Scientist: The surface this nanobody covers is a patch of helices, strands and loops on zebrafish 8-oxo-dGDP phosphatase NUDT18, mixing charged and hydrophobic side chains.

The target sequence is: MDSQSSILEENLEKILRGEGLEFDSVAEQVDPVTLRKNVCYIVGAVIFNSKEEVLMVQEAKRECYGRWYLPAGRMEECESILEALQREVREEAGIDCQPITLLLVQEQGPRWVRFIFLAEETGGSLKTTAEADDESLQAHWWDRKSPLPLRAHDILSLIDAGLKYRRNPWFPVTQPVDFPCHVVCQRLFLTFISSRADADDRLWLLMSNNNTSHHPRLPIVVSFRTYISKAVSKLIEDCMPSSYISVHIRGILGVQHNGRIPGKTDGICFNTLVLLENTEEGAEIGSPPSLETDCYRWQEVTNQGLKAKIIERIKDGSVLPFQSL

The starting nanobody is: QVQLQESGGGLVQAGGSLRLSCTTSGFTFSYYAFSWFRQAPGEEREFVGAISGSGGRTDYADSVKGRFTISRDNAKNTFYLQMNSLKTEDTAVYYCAKDIFGYSYGYTEEYFDYWGQGTQVTVSS

Here is the predicted structure of the unmutated complex.
């Protein structure tokens, strides 16, 4: 058994489980991102009580004074994503919470990212009007039916995502994991599957030809100049310039962030599942697209157990949704 | 090109049954999840139900649970909505939609990138 193949397969299993990997390498010419200078991270919470009422806060800010929204706010220096969530819920609603899972990640250029969590109340007490401050005026449980003047209606789909998760959880649960990263990037679990009538499906992964590593590694794309989701399409266009290739970002398998050293560890690595499709009508392509560079290669997944897990994830898995706004 | 086309709508008496079909082309059907939505006049589109790529996972709106069943036939690139015990409140245009994220469990339109044209279902009293 090849020890390099065993290490690769172990790393792929970790990614599929939502665990992290040590951040290996990125292009040296990319400067670290800095929170509150060139990236902005938002956390938001969907919290239900036993009646399925949702936790809401009444805004104190002049621009939206008296209107209602989810507990939400900007991440601060030296915080983890989970610490920021718990701080914002406490400050705005008076409630202590425990995150259950990320529900989705949203992004909007330039380098704006919002993390929406399902969480449960673990303590504290609702902020009353007597406790009003610059963070919020008060907090209430909303039955989702009574009229309530909302700051914005974007939260309705976020609340719905929380309700749907409670009815039919997907898996694994996704929480950010504590690994430092200096850029906003995606580690690509990029797949190509070919099907033939009389044979098992064949599965390939795109691998990096990084000469500084003893092990095959998943590609990393940095989201410096474009929306996070569009960096994948640019890699494909550069490596596989064909009008018959369709790129499907299926979702996020995991999120890596640390945040401990301002200006050095303010980045995020998303472990992203991507599926390539051949869009040529009526054709099945038996081999992955030709590569126009030696920076990458296709690696067939020959381990049947691992192949089955990956294909099952593609067919029936919902991974963390990733929306560009 | 990606296409979705609904069929099987029509007029039916309350308490009756109807089966809708959504035929698809332009992608590998078994790798994607799909949903049914409906829209009554003057209303927003509402989620009806969803089915995963293999058909092993399904979900339904509370208003239709127990009466409607989603299924799929991967050999025909088609998925179905079996509607039983129909009520006048089920009168709407029914749409099929392709899930962006595979199986996101989203209830709202932003989780879906391709839609059919719609088929009218009318339930008379």
């Amino acid at each position: 058994m090849d020890s390099q193949s065993s290490i690769l397969e172990e790393n792929l299993e970790k990614i599929l489980r939502g665990e992290g990997l040590e951040f290996d390498s990125v292009a040296e010419q990319v400067d670290p991102v800095t929170l509150r200078k060139n990236v902005c991270y938002i956390v938001g919470a969907v919290i239900f009580n036993s009646k399925e009422e949702v936790l809401m806060v009444q805004e104190a800010k002049r621009e939206c004074y008296g209107r209602w929204y989810l507990p939400a706010g900007r991440m601060e220096e030296c915080e983890s994503i989970l610490e920021a969530l718990q701080r914002e819920v406490r400050e705005e609603a008076g409630i202590d919470c425990q995150p259950i899972t990320l529900l989705l990640v949203q992004e909007q250029g330039p380098r704006w990212v919002r993390f929406i969590f399902l969480a449960e109340e673990t303590g504290g007490s609702l902020k009353t009007t007597a406790e009003a401050d610059d963070e919020s005026l008060q907090a209430h449980w909303w039955d989702r039916k009574s009229p309530l003047p909302l700051r914005a209606h974007d939260i309705l789909s976020l609340i719905d995502a929380g309700l749907k998760y409670r009815r039919n959880p997907w898996f694994p649960v996704t929480q950010p994991v504590d690994f430092p990263c200096h850029v906003v990037c995606q580690r690509l679990f990029l797949t190509f599957i070919s099907s033939r009538a009389d044979a098992d499906d064949r599965l390939w992964l795109l691998m990096s030809n990084n000469n500084t590593s003893h092990h095959p590694r998943l590609p990393i794309v940095v989201s410096f100049r474009t929306y996070i989701s569009k960096a994948v399409s640019k890699l494909i266009e550069d490596c596989m310039p064909s009008s018959y290739i369709s790129v499907h970002i299926r979702g996020i398998l995991g999120v890596q962030h640390n945040g401990r050293i301002p200006g050095k560890t303010d980045g995020i690595c998303f472990n992203t599942l991507v599926l390539l499709e051949n869009t040529e009508e009526g054709a099945e392509i038996g081999s992955p697209p030709s590569l126009e560079t030696d920076c990458y290669r296709w690696q067939e997944v020959t381990n049947q157990g691992l192949k089955a897990k990956i294909i099952e994830r593609i067919k029936d898995g919902s991974v963390l949704p990733f929306q560009s706004l | 090109q990606v296409q979705l086309q609904e069929s099987g709508g029509g007029l039916v008496q309350a308490g009756g049954s109807l089966r809708l079909s959504c035929t698809t082309s332009g992608f590998t059907f078994s790798y994607y999840a799909f949903s049914w939505f409906r829209q009554a006049p003057g209303e927003e589109r509402e989620f009806v139900g969803a089915i995963s790529g293999s058909g092993g996972r399904t979900d339904y709106a509370d208003s239709v649970k127990g009466r409607f069943t989603i299924s799929r036939d991967n050999a025909k690139n088609t998925f179905y909505l079996q509607m039983n015990s129909l009520k006048t409140e089920d009168t709407a245009v029914y749409y099929c939609a392709k899930d962006i994220f595979g199986y996101s469990y989203g209830y709202t339109e932003e989780y879906f990138d391709y839609w059919g044209q719609g088929t009218q279902v009318t339930v008379s009293s």

How do they meet?

Colleague: All structures and binding effects here are computed estimates, not measurements. Numbering runs sequentially along each chain, without an antibody scheme. In CDR1, Y31 rests against target I193 and L275, while Y32 hydrogen-bonds to target H248 and E277. CDR2 meets target K315 and D316, and CDR3 reaches target P321, W170 and the helix bearing S157, D160 and K164.

Scientist: What happens with F34→M, G106→P and Y107→L?

Colleague: This mutant is predicted to bind more tightly than the start and becomes the best design so far. Y107 lies against target D160 and K164, whereas the smaller leucine only grazes target S157 and A161. Neither M34 nor P106 makes a steady contact. Binder Y31 and F101 gain hydrogen bonds to target D201 and R250, so the benefit may come indirectly, from how the loops settle.

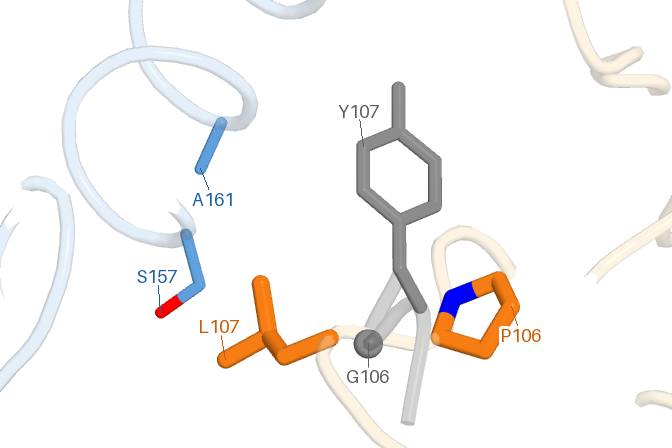
Y107→L and G106→P near target S157 and A161, with the old binder overlaid on the new pose, old side chains gray, new ones orange and target residues blue. Only one of the repeated predictions is pictured each time, with dashes for its possible hydrogen bonds; the text follows the consensus of the predictions, so the two can differ.

Scientist: Building on that, what about S30→D and Y105→E?

Colleague: The mutant is expected to be a far weaker binder, so both edits are dropped. D30 forms a salt bridge with target K315, but glutamate at 105 trades the tyrosine's packing against target A161, K164 and W170 for a backbone hydrogen bond. Losing that broad aromatic surface plausibly costs more than the charge pair returns.

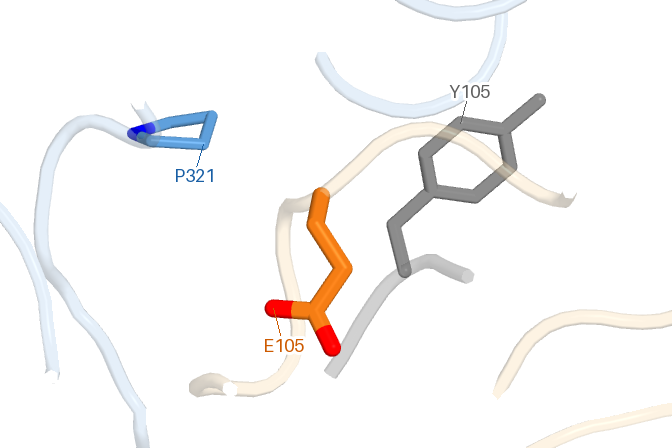
Y105→E beside target P321, with the old binder overlaid on the new pose.

Scientist: And D59→Y with P106→G?

Colleague: That pair is predicted to bind more weakly and is set aside. In CDR2, tyrosine still leans on target K164 but cannot keep the aspartate's salt bridge. Position 106 has no steady contact either way, and the contacts don't settle which edit is responsible.

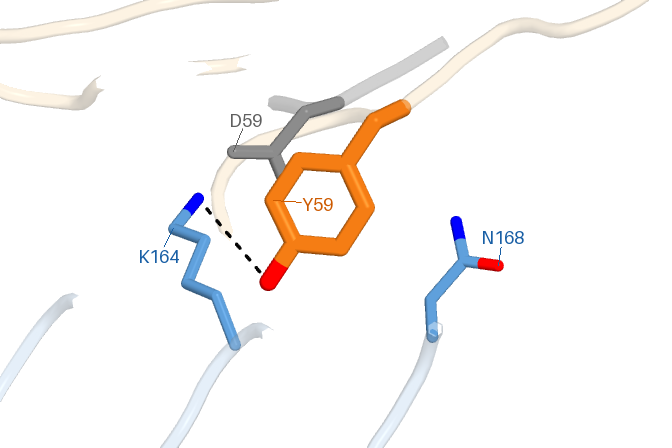
D59→Y with target K164 and N168.

Scientist: What if P106→G comes with L107→F?

Colleague: Predicted binding is about the same, so the best design so far stands. Leucine's light touch on target S157 and A161 gives way to glancing contacts from both new residues with target K164. The ring apparently finds no snug place on this helix.

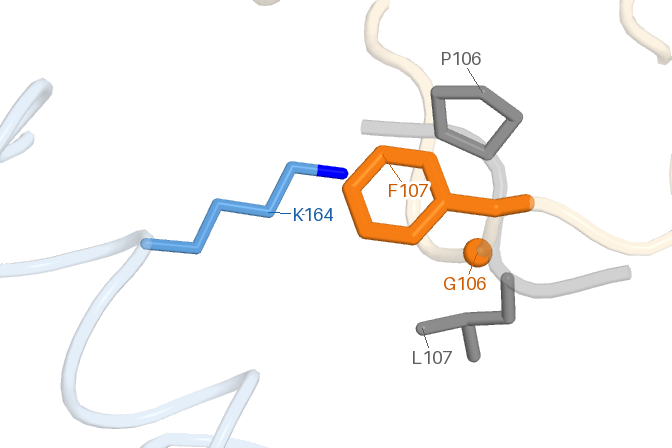
L107→F and P106→G near target K164, with the old binder overlaid on the new pose.

Scientist: How do G102→Y and Y103→W fare in CDR3?

Colleague: This mutant is predicted to bind far more weakly and is discarded. Beforehand, G102 sits close to target R250, D316 and G317, and Y103 lies against target P321. Afterwards the nanobody cannot be placed reliably. Crowding is a reasonable guess, since both residues grow and glycine fits where a ring may not.

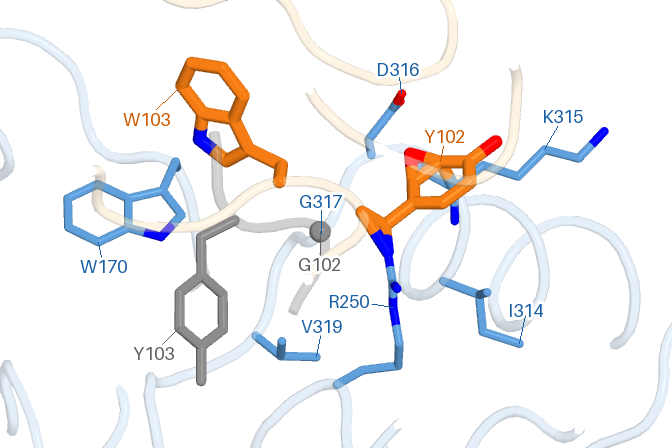
G102→Y and Y103→W among target W170, R250, D316, G317 and V319.

Scientist: What about F27→R together with P106→G?

Colleague: The result is expected to be a stronger binder, and both edits carry forward. F27 has no steady partner, but the long, polar arginine reaches target S195 in a loop. G106 only brushes target K164. Binder T58 and Y103 also gain hydrogen bonds to target N168, so the new reach, a more flexible CDR3 or both could contribute.

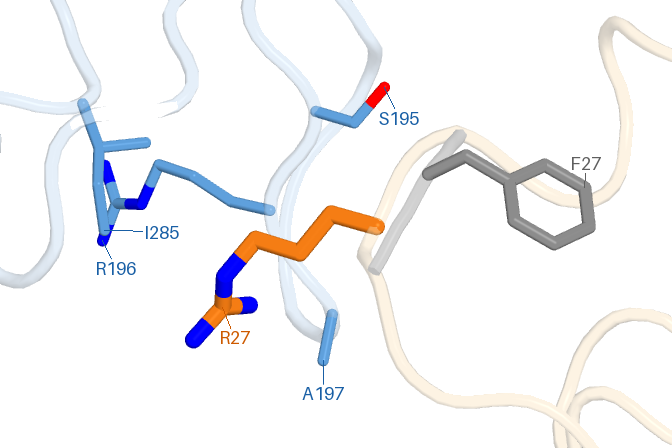
F27→R near target S195, R196, A197 and I285, with the old binder overlaid on the new pose.

Scientist: And G53→W, L107→K and E110→Q?

Colleague: A far weaker binder is expected, and none of these is kept. The backbone of G53 hydrogen-bonds to that of target K315, L107 now rests on target D160 and K164, and E110 skims target S157. The mutant has no trustworthy placement. Tryptophan might obstruct the close backbone approach, and lysine might repel target K164.

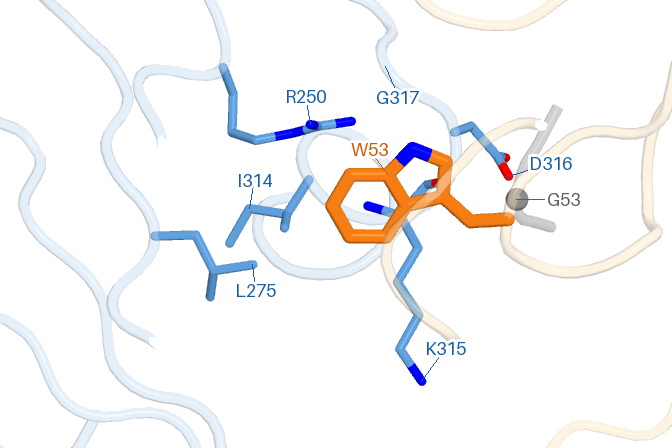
G53→W with target R250, L275, K315 and D316.

Scientist: What do T28→N, S30→T and S104→N do?

Colleague: They leave predicted binding essentially level and aren't adopted. N28 keeps the hydrogen bond to target E277 and adds one to target S195, and T30 still touches target K315. Like serine, N104 sits against target W170 and P321 and bonds to the target backbone at G317 and V319. These small polar residues seem to do much the same jobs.

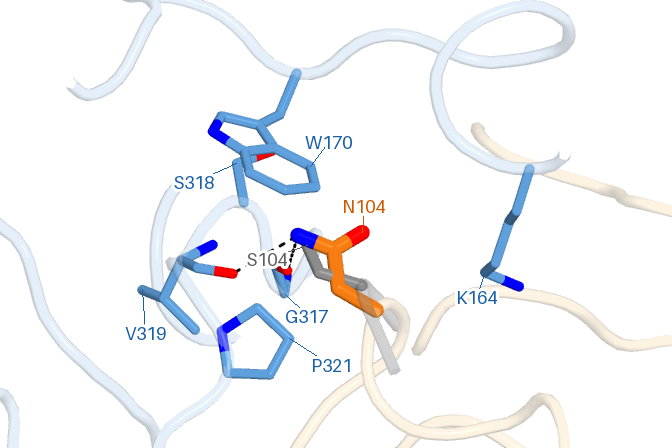
S104→N with target W170, G317, V319 and P321.

Scientist: How about R27→F with S30→R?

Colleague: This one is predicted to bind more weakly, so R27 and S30 stay. Phenylalanine gives up the contact with target S195. R30 bonds to that serine and forms a salt bridge with target D201, but puts positive charge beside target K315, while binder Y31 loses its packing on target I311. Repulsion or displacement may outweigh the new bonds.

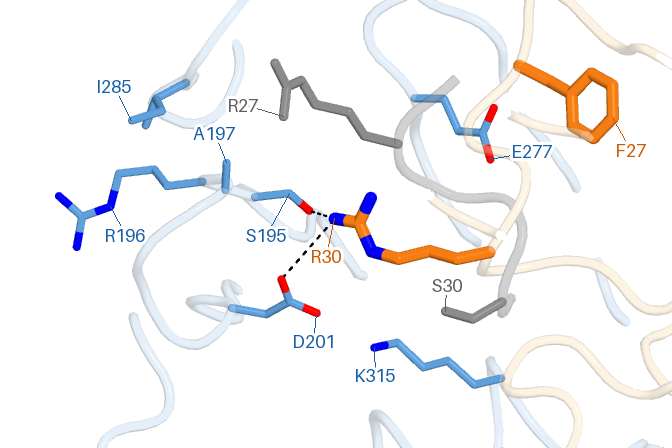
S30→R and R27→F near target S195, D201, E277 and K315.

Scientist: Suppose the edits are R27→F, T28→K, G56→R and T108→K?

Colleague: That mutant is predicted to bind more tightly and becomes the best design so far. Where G56 has no steady contact, arginine forms salt bridges with target E312 and D316, acids a helical turn apart. K28 exchanges a hydrogen bond to target E277 for light contacts, and F27 and K108 have no steady partners. R56 is the likeliest contributor, though it isn't tested alone.

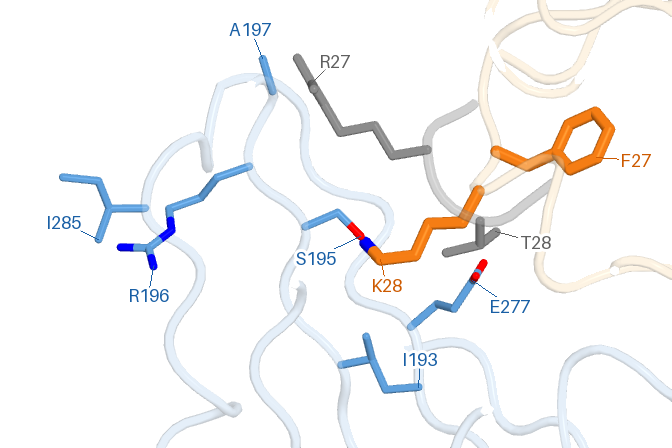
T28→K and R27→F near target I193, S195 and E277.

Scientist: From there, what about S30→K and K108→T?

Colleague: It is expected to be a weaker binder and is passed over. T108 merely grazes target S157. K30 behaves like the earlier arginine: it pairs with target D201 but sits near target K315, and binder Y31 again loses target I311. The repetition suggests that a long positive side chain fits poorly here.

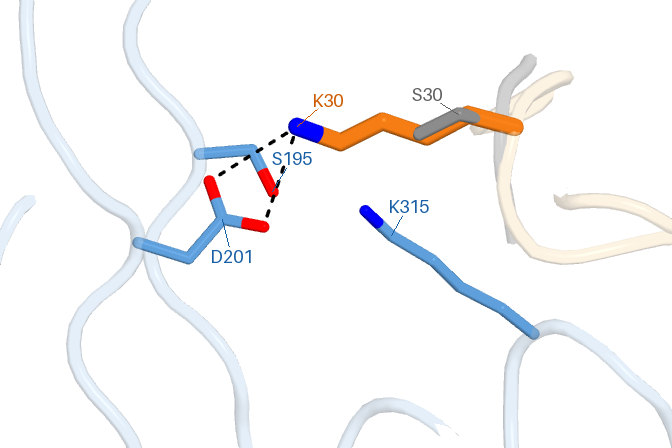
S30→K with target S195, D201 and K315.

Scientist: And L107→E with K108→T?

Colleague: The mutant is predicted to bind more weakly, so neither edit stays. Leucine only brushes target S157, while glutamate forms a salt bridge with target K164. However, binder R56 loses its bridge to target E312, Y32 its bond to target H248, and Y105 its packing on target P321. A local gain may be unsettling the wider interface.

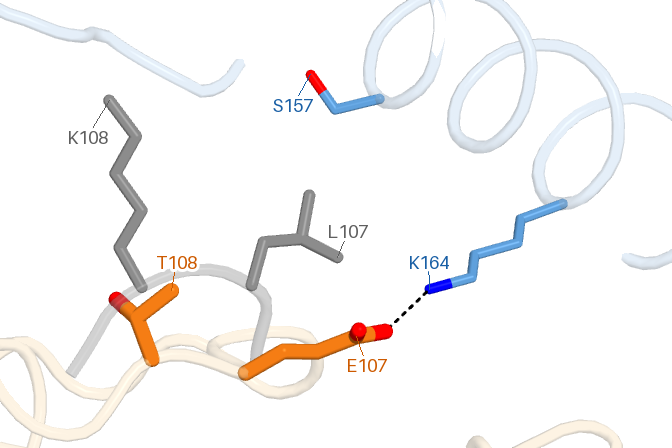
L107→E and K108→T near target S157 and K164.

Scientist: What comes of R56→Y, R57→S and Y103→N?

Colleague: This is expected to be a much weaker binder and is rejected. The edits remove the charge pairing with target E312 and D316, the arginine that lies on target W170 and bonds to target N168, and a ring that skims target G317. No dependable pose emerges, so blaming the lost arginines is only an inference.

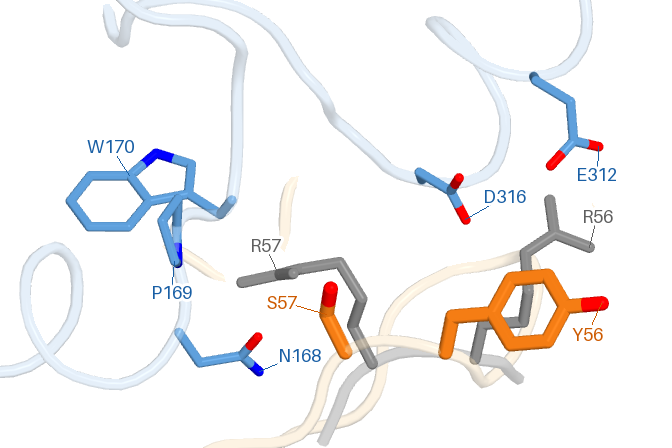
R56→Y and R57→S with target N168, W170, E312 and D316.

Scientist: What about D59→Y, K98→R and K108→T?

Colleague: Together they are predicted to make the nanobody bind more tightly, and all carry forward. K98 in CDR3 hardly reaches target H248, but arginine, with its broad charged tip, forms a salt bridge with target E277. Y59 swaps a salt bridge with target K164 for packing, and position 108 has no steady contact. Since the other two edits also occur in losing mutants, R98 is the plausible, unproven source.

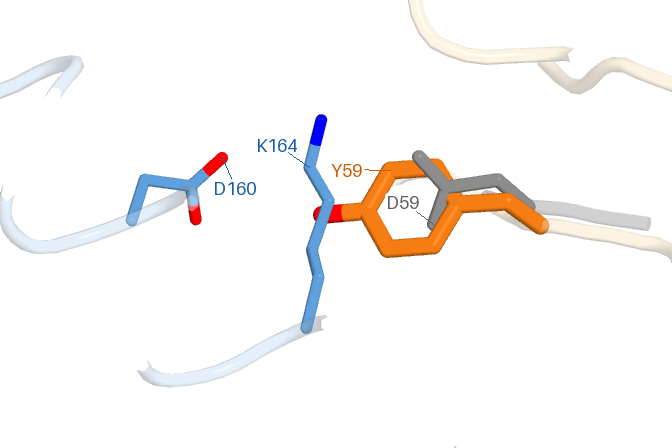
D59→Y with target D160 and K164.

Scientist: How do A33→S, Y59→D and K65→E compare?

Colleague: Expected binding hardly moves, and the best design so far is retained. The framework edit at 65 removes a positive charge near target R167, and S33 just reaches target R250. But D59 loses contact with target K164, and binder S30 and Y32 lose hydrogen bonds. Gains and losses may cancel.

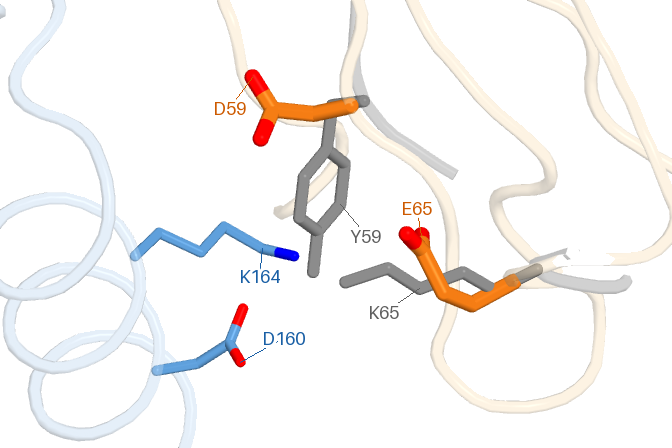
Y59→D and K65→E with target D160 and K164.

Scientist: And Y59→D and K65→E with F101→W?

Colleague: This mutant is predicted to bind about as tightly and isn't taken up. Where phenylalanine makes only light contacts, tryptophan nestles against target L104, P321, F322 and Q323 and adds hydrogen bonds. Meanwhile D59 scarcely touches target K164, E65 has no partner, and binder Y105 and Y111 lose target P321 and Q323 respectively. The larger ring seems to fit at its neighbours' expense.

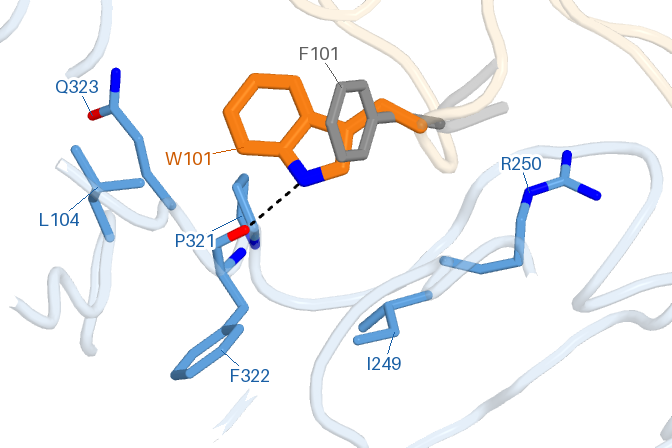
F101→W among target L104, R250, P321, F322 and Q323.

Scientist: What does Y59→N do alone?

Colleague: Predicted binding is much the same, so Y59 stays. Asparagine also rests against target K164, suggesting that this contact doesn't require an aromatic ring.

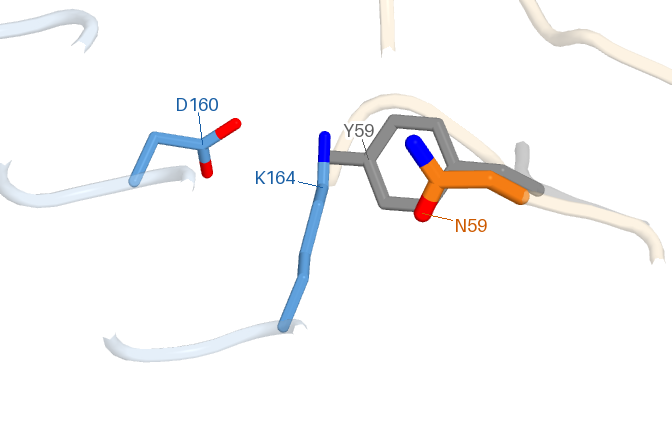
Y59→N with target D160 and K164.

Scientist: Which design is best overall?

Colleague: The one carrying T28→K, F34→M, G56→R, D59→Y, K98→R and Y107→L. It is expected to be a far stronger binder than the start, with a confidently modelled interface.

Its sequence is: QVQLQESGGGLVQAGGSLRLSCTTSGFKFSYYAMSWFRQAPGEEREFVGAISGSGRRTYYADSVKGRFTISRDNAKNTFYLQMNSLKTEDTAVYYCARDIFGYSYGLTEEYFDYWGQGTQVTVSS

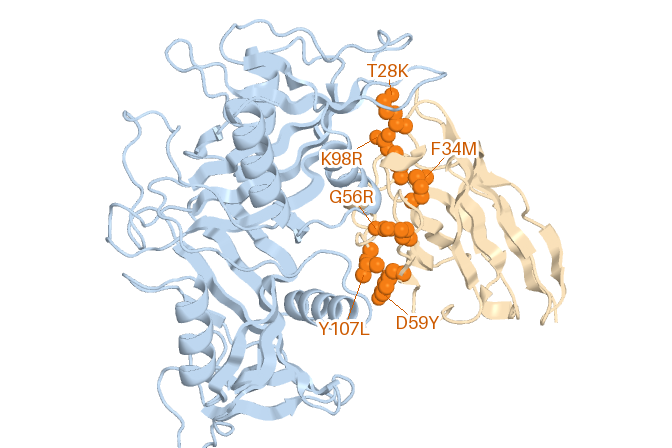
The final complex, with the target pale blue, the binder pale orange and side chains that differ from the start as orange spheres.

Scientist: So what does this target want from a binder?

Colleague: The predictions favor arginines facing its acids: binder 56 at target E312 and D316, and binder 98 at target E277. They favor keeping tyrosines that both pack and hydrogen-bond, with Y31 among target I193, D201 and I311, and Y32 at target H248 and E277. Binder Y103 and Y105 supply aromatic surface around target P321, R57 covers target W170, and small G53 and S54 let the backbone meet target K315. Binder position 59 is more forgiving.

Because most edits come in groups, the warnings are tentative. The predictions argue against bulk at binder 53 and 102, charge at 30, 105 and 107, and giving up the CDR2 arginines. A new salt bridge seems worthwhile only when the surrounding interface largely survives it.